# Designing a nanobody against a Sphingobacterium HPt domain-containing protein

Target, an HPt domain-containing protein from Sphingobacterium: MKNYTILNPDVIQANMMNNRDMIRQFISLYLTQTPLDFEALKIAVANSDHTEIANKAHHIKPTMEYVGASDLRKKFQELEDYGKNKEDMEIILHYFTKTESFFQIFLQELKSYYDGISLGLLDENE

Starting nanobody (the binder), numbered sequentially along the chain: EVQLAESGGGLVEPGGSLRLSCAASGRSIGTFAVGWGRQAPGKQRELVATISPDDRATYVDSVKGRFTISRDNAKNTVYLQMNSLKPEDTAVYYCNAIYFDDDGRLVLSWGQGTQVTVSS

Structure prediction before any mutation:
């Protein structure tokens, strides 16, 4: 069993009733949509648009909860709060850079998990 | 809210073909992960085919080579082409969709189903 640092397979399996096909459908959605959502946040940060930073972080936040990515959820919550509070962009940029590093690991873990399901390497029934 | 409406079911002889359609309304399906499930009498619903937002399709072994899932984003419609039908394919067929709403919440929707009966 692979050791995941961001993703939590137990949360995913519980949400999808340990159904391998449902998990595959679920993760395929994440692999295609979460990079687009993150890119929208990145654009908001690049534009120094505090309102859009808050809005885009707000959108991504619950999607992390469904896959048990609690550390990422917390980071997106902080970015949302920074946007709402009109925090100094230098602070936001620093925190965003850290968040981006975690998000790239998250995508790698999602891809690895998806490939494992597709190859039949994960035991989804206990 | 997304509404899903299946059509194209019916009675068909073994070895025959049917094409199921699933029309979506309320939101564009371009970002949905969609699939087809089926439920035979007295059995649990099983998901038999899926198609991701980037058009990657998967199938359960019992339908591989016989069923093809596809999507037409312009018509907001998902299809299931069923060939070489067998009596064990008899079931109510449901389409489903999974997507994120505008607030980032996960939504799973099922249609009302269309009956497929394969009998000799």
């Amino acid at each position: 069993m692979k050791n995941y640092t961001i993703l939590n397979p137990d949360v995913i399996q519980a949400n999808m009733m340990n159904n391998r096909d449902m998990i595959r459908q679920f993760i395929s959605l994440y692999l295609t949509q979460t990079p687009l959502d993150f890119e929208a946040l990145k654009i908001a940060v690049a534009n120094s648009d505090h309102t859009e930073i808050a809005n885009k972080a707000h959108h991504i936040k619950p999607t992390m909860e469904y896959v048990g990515a609690s550390d990422l959820r917390k980071k997106f919550q902080e970015l949302e709060d920074y946007g709402k509070n009109k925090e100094d962009m230098e602070i936001i940029l620093h925190y965003f850079t850290k968040t981006e590093s975690f998000f790239q690991i998250f995508l790698q873990e999602l891809k690895s998990y998806y490939d494992g399901i597709s190859l039949g390497l994960l035991d989804e029934n206990e | 809210e997304v509404q899903l409406a299946e059509s194209g079911g019916g009675l068909v002889e073994p070895g025959g073909s049917l094409r199921l359609s699933c029309a979506a309304s309320g939101r564009s399906i371009g970002t949905f992960a969609v699939g087809w499930g089926r439920q035979a009498p007295g059995k649990q619903r099983e998901l038999v085919a899926t198609i991701s937002p980037d058009d990657r399709a998967t199938y359960v072994d019992s339908v591989k080579g016989r069923f093809t899932i596809s999507r037409d984003n312009a018509k907001n419609t998902v299809y299931l082409q069923m060939n070489s039908l067998k009596p064990e394919d008899t079931a109510v067929y449901y389409c489903n969709a999974i997507y994120f709403d505008d607030d980032g919440r996960l939504v799973l929707s099922w249609g009302q189903g269309t009956q497929v009966t394969v009998s000799s």

All structures and binding effects here are model predictions, not experimental findings.

## Variant 1

Problem: True or false: I98T is predicted to outperform the current lead, the starting design, in binding the target.

Solution: False, it is predicted to underperform. In the lead, CDR3 residue I98 packs against the target's helical Q25 and F26. The variant cannot be placed reliably on the target. Threonine is shorter and more polar than isoleucine, so it probably covers the F26 ring less well.

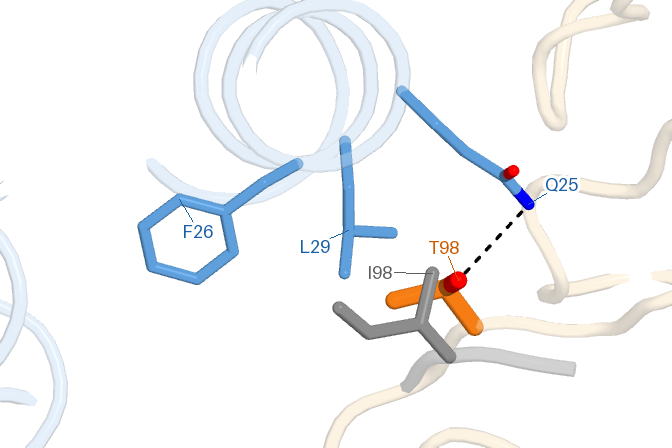
I98T beside target Q25, F26 and L29, with the old side chain gray, the new one orange and target residues blue. Dashes in these pictures mark polar contacts in a single prediction; the description keeps to bonds found in a majority of the models.

## Variant 2

Problem: Rank D101S against the current lead: which is expected to bind more strongly?

Solution: The lead is. D101 in CDR3 only grazes target H59, yet exchanging its carboxylate for a small hydroxyl leaves the binding mode uncertain. So faint a contact does not explain the result.

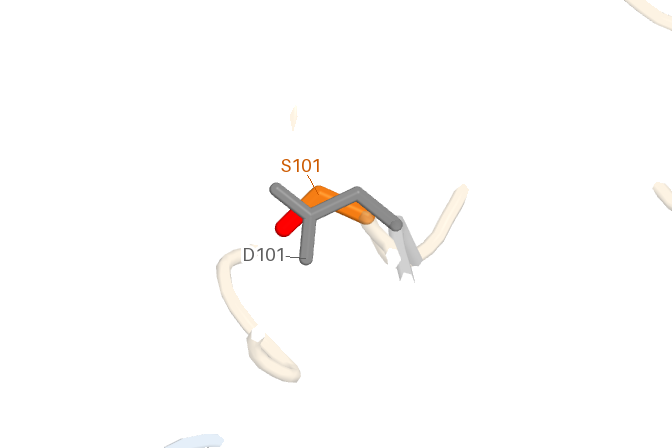
D101S, with no target residue near enough to draw.

## Variant 3

Problem: Is it correct to say that combining T50L, R56V and F100W improves predicted binding?

Solution: Incorrect; it underperforms. In the lead's CDR2, T50 rests on target Q25 and R56 on target Y114. F100 in CDR3 nestles among target L29, Y30, Q33 and T63. No dependable complex emerges for the variant. Tryptophan may be too bulky for that site, but the other replacements could equally be responsible.

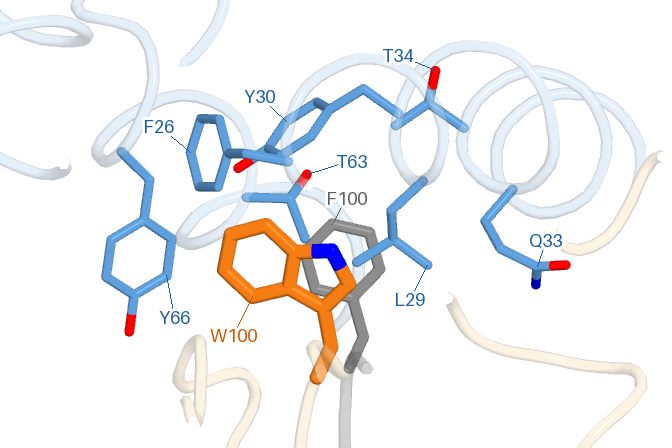
F100W, overlaid on the earlier pose, among target L29, Y30, Q33 and T63.

## Variant 4

Problem: With T50Q, is modelled binding tightened or loosened?

Solution: Loosened, by the look of it. The binder's compact T50 lies against target Q25, whereas the glutamine variant has no clear docking position. Although glutamine can form hydrogen bonds, its extra length may be hard to fit beside Q25, which several binder residues already surround.

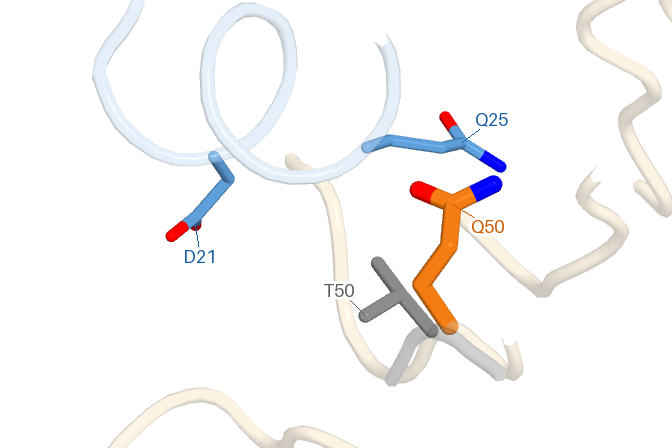
T50Q, overlaid on the earlier pose, near target D21 and Q25.

## Variant 5

Problem: Does the variant with G35K, I98V and Y99V show enhanced predicted affinity?

Solution: No, diminished. The lead's G35, in CDR1, skims target Q25; I98 packs on target Q25 and F26; and Y99, in CDR3, brushes target L29. The variant's placement is unresolved. Lysine adds bulk and charge near Q25 while valine shortens the side chain facing F26, and either might contribute.

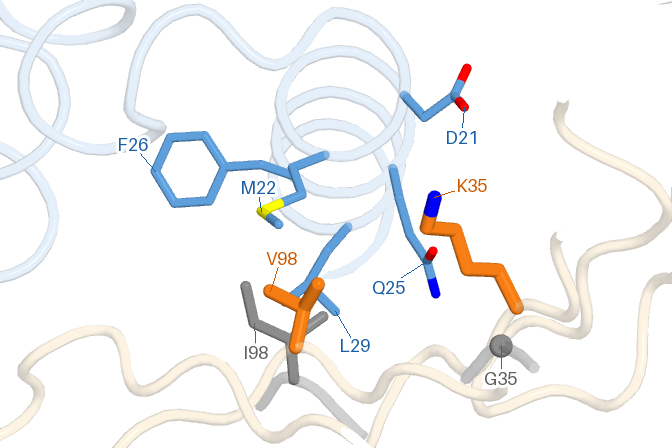
I98V and G35K near target M22, Q25 and F26.

## Variant 6

Problem: Are P53S, Y99P and G104Q together expected to make the binder stick better?

Solution: No, they make predicted binding worse. P53 in CDR2 sits against target L29 and T32, Y99 hardly meets the target, and G104 in CDR3 makes a backbone hydrogen bond to target H59. No trustworthy arrangement replaces these contacts. Removing one proline, adding another and losing a glycine can all alter loop shape, so no single cause stands out.

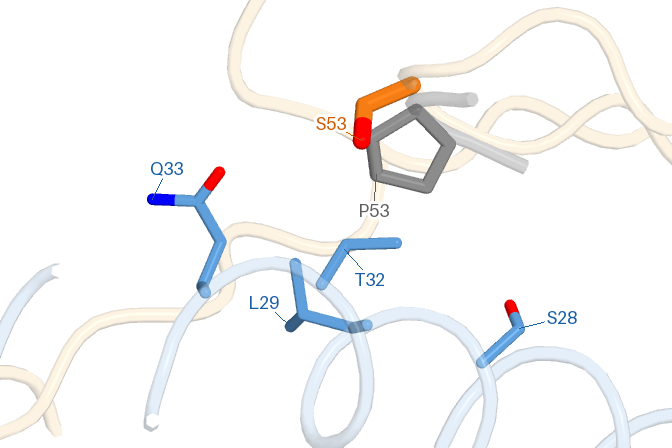
P53S, overlaid on the earlier pose, near target S28, L29 and T32.

## Variant 7

Problem: True or false: G35L, N96S and D101P together would beat the current lead in modelled binding.

Solution: False, they would fall short. N96 in CDR3 hydrogen-bonds to target Q25, while G35 and D101 only graze target Q25 and H59, respectively. The variant finds no convincing fit. Serine may be too short to keep the hydrogen bond, though crowding by leucine or stiffening by proline is also plausible.

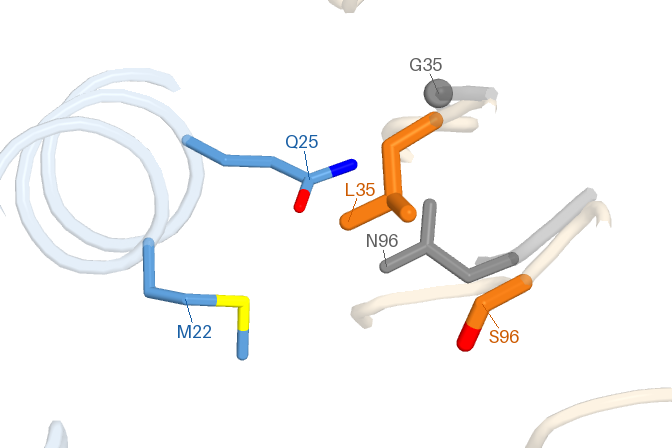
G35L and N96S, overlaid on the earlier pose, near target M22 and Q25.

## Variant 8

Problem: Rank the A33T, G104N and L106F variant against the current lead: which has stronger predicted binding?

Solution: The lead does. Its A33, in CDR1, packs on target Q25 and bonds to it through the backbone. G104 bonds to target H59. L106, in CDR3, packs on target F26 and Y66, with a backbone hydrogen bond to Y66. All three side chains grow and the pose becomes doubtful, perhaps through crowding.

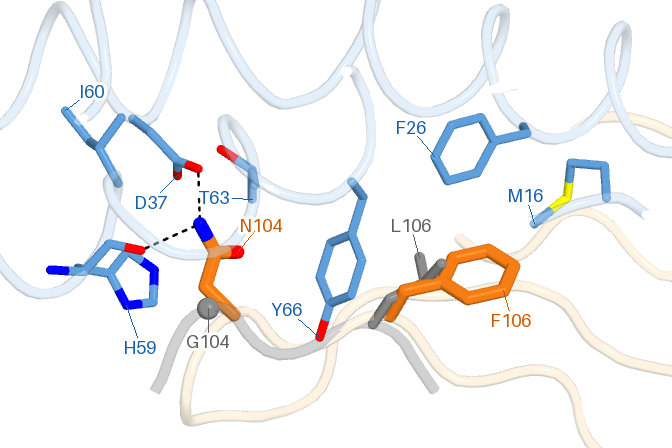
G104N and L106F near target F26, H59, T63 and Y66.

## Variant 9

Problem: Is it correct that F100Y, G104M and L106P together outperform the current lead in predicted binding?

Solution: Incorrect; they underperform. These CDR3 positions hold the lead against target L29, Y30, H59, F26 and Y66, among others, and the variant cannot be docked with confidence. Tyrosine brings a hydroxyl into a largely nonpolar site, methionine limits the backbone freedom of glycine, and proline has no backbone NH to donate. Their effects cannot be separated.

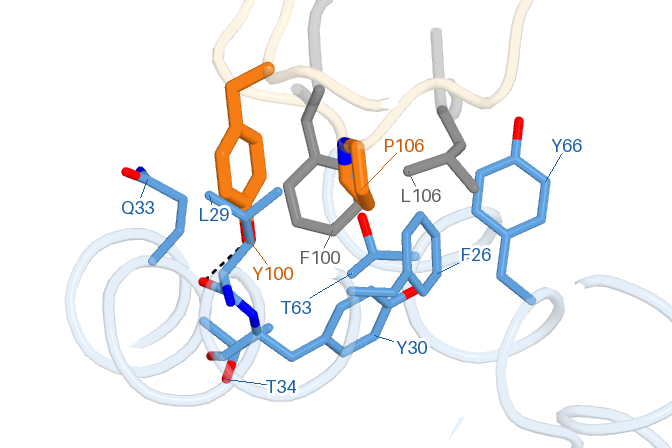
F100Y and L106P near target F26, L29, Y30 and Y66.

## Variant 10

Problem: With R56I, G104L and R105S, is predicted binding tightened or loosened?

Solution: Loosened, it seems. The lead's R56 leans on target Y114, G104 bonds to target H59, and R105 in CDR3 lightly touches target P62 and Y66. How the variant sits is unclear. It loses two positive charges and puts a nonpolar side chain near polar H59, but the contacts single out no cause.

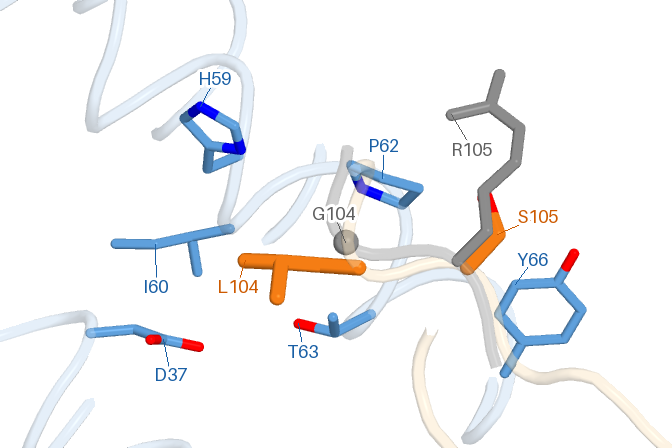
G104L and R105S near target H59, P62, T63 and Y66.

## Variant 11

Problem: Does the variant with T31F, F32M and R56S show enhanced modelled affinity?

Solution: Yes, enhanced, and it becomes the current lead. In CDR1, F31 packs on target Q33 as threonine did, possibly covering more of it with its ring. Binder position 32 has no persistent target contact before or after. S56 gives up arginine's packing on target Y114, and the binder's V34 loses its backbone hydrogen bond to target Q25. The contacts therefore explain the gain poorly, and no one replacement can be credited.

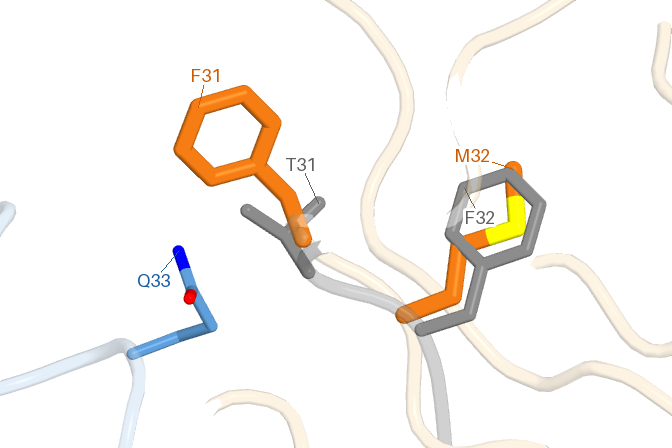
T31F and F32M near target Q33.

## Variant 12

Problem: Should V34I, T58L and D103F together make the binder stick better in the model?

Solution: No, predicted binding worsens. T58 in CDR2 packs on target R24. V34 in CDR1 just reaches target Q25, and D103 in CDR3 skims target H59 and P62. The variant has no well-defined pose. Each new side chain is larger and more hydrophobic, which may suit these partly polar surroundings poorly.

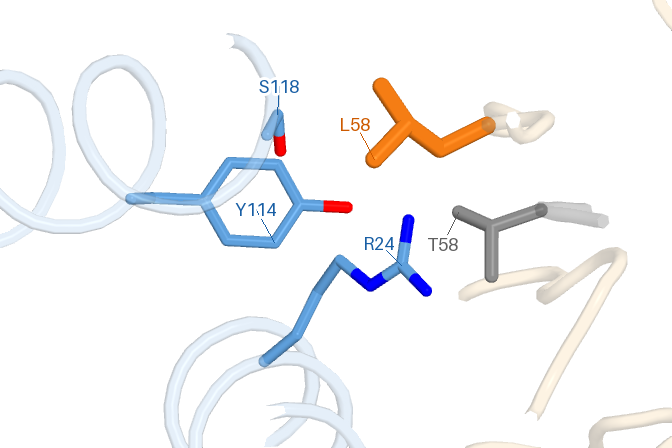
T58L near target R24, Y114 and S118.

## Variant 13

Problem: True or false: A57T, T58S and G104Q together are predicted to outperform the current lead.

Solution: True, and all three are carried forward. In the outgoing lead, G104 only brushes the target. Q104 hydrogen-bonds to both the backbone and side chain of target H59 and packs on H59, P62 and T63. In CDR2, position 57 still has no steady contact, and S58 merely grazes target R24 and Y114, where threonine packed on R24. The binder also loses F100's packing on target Q33 and D102's backbone bond to target H59.

Glutamine's reach and amide group offer the likeliest explanation, but the replacement is not isolated. It also appears in variant 6, so it evidently does not ensure a gain in every setting.

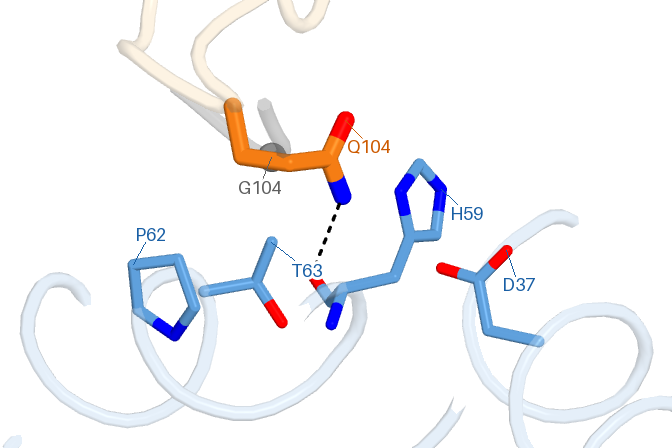
G104Q near target D37, H59, P62 and T63.

## Variant 14

Problem: Rank the G35A, I98N and R105N variant against the current lead: which is expected to bind more strongly?

Solution: The lead, by a wide margin. Its I98 packs on target M22, Q25 and F26, whereas G35 and R105 make only glancing contacts with target Q25 and Y66. The variant yields no credible complex. Polar asparagine facing methionine and phenylalanine is the natural suspect, consistent with I98T, although the other replacements may contribute.

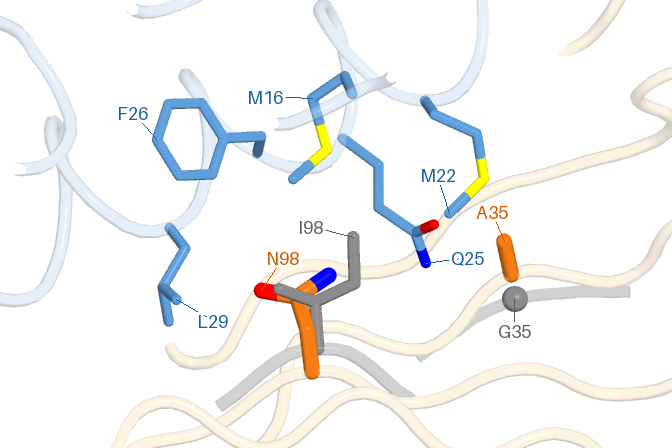
I98N and G35A, overlaid on the earlier pose, near target M22, Q25 and F26.

## Variant 15

Problem: Is it correct to say that T50I, D54P and L106F together improve predicted binding?

Solution: Incorrect; the variant does far worse. I50 still packs on target Q25. F106 keeps leucine's contacts with target F26 and Y66, including the backbone bond, and also reaches target M16. However, the pose shifts, and in CDR2 both P54 and its neighbour P53 lose the packing on target T32 that D54 and P53 provide in the lead. Consecutive prolines may distort the loop, or the larger side chains may displace the binder.

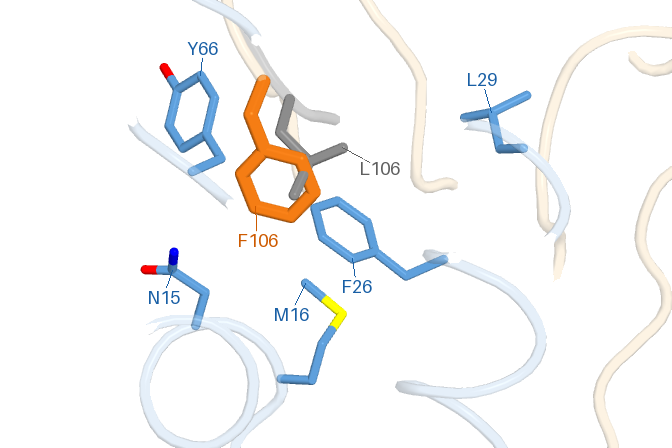
L106F near target M16, F26 and Y66.

## Variant 16

Problem: With D101S made on the current lead, is modelled binding tightened or loosened?

Solution: Tightened, by the look of it, and the replacement is kept. Neither aspartate nor serine at this CDR3 position holds a steady target contact, but the binder's framework V60 now packs on L119 in a target loop. The effect is presumably indirect, through charge or loop shape. The same replacement hurts in variant 2, so its value depends on the rest of the binder.

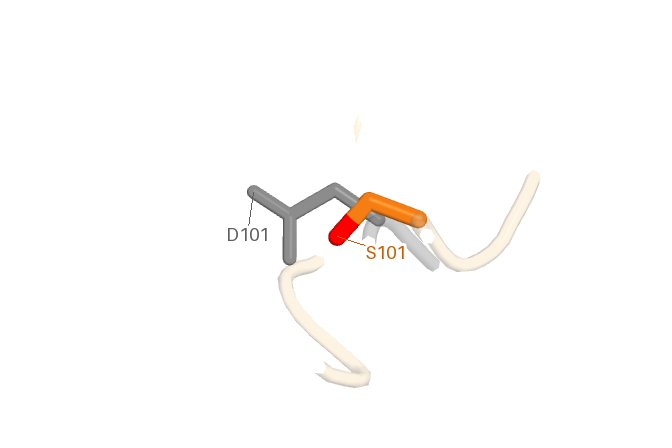
D101S, with no target residue within drawing range.

## What this target wants from a binder

The best design is variant 16, which carries T31F, F32M, R56S, A57T, T58S, D101S and G104Q. Its predicted binding is far better than the starting design's, and its modelled interface is moderately confident.

Final sequence: EVQLAESGGGLVEPGGSLRLSCAASGRSIGFMAVGWGRQAPGKQRELVATISPDDSTSYVDSVKGRFTISRDNAKNTVYLQMNSLKPEDTAVYYCNAIYFSDDQRLVLSWGQGTQVTVSS

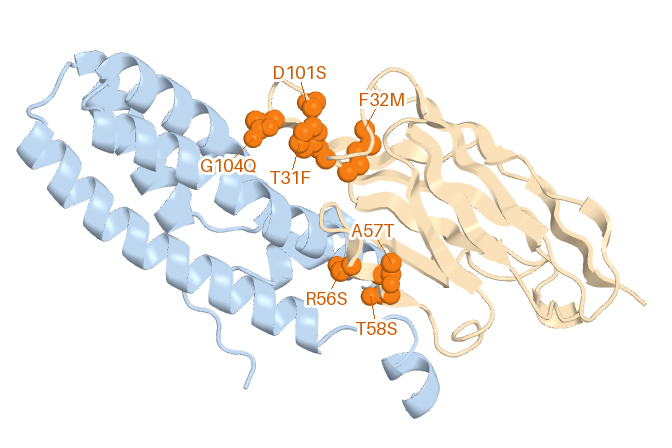
The whole final complex, with the target pale blue, the binder pale orange and side chains that differ from the start as orange spheres.

The predictions favor hydrophobic CDR3 side chains against the target's helices: I98 on M22, Q25 and F26; F100 on L29, Y30, Q33 and T63; and L106 on F26 and Y66. The binder's L47, L108 and W110 also cover target M22.

Around this core, they favor polar groups that reach a partner. Binder N96 bonds to target Q25 and Q104 to target H59, while the small serines S52 and S58 bond to target S28 and R24. Binder P53 and D54 rest on target T32, and S58 and V60 on target L119.

The predictions argue against smaller or more polar residues at binder position 98 and larger ones at 50. Enlarging G35, replacing F100 or L106, and adding loop prolines also fare poorly, though only ever tested alongside other replacements. Peripheral positions such as 101 are best judged afresh on each new lead.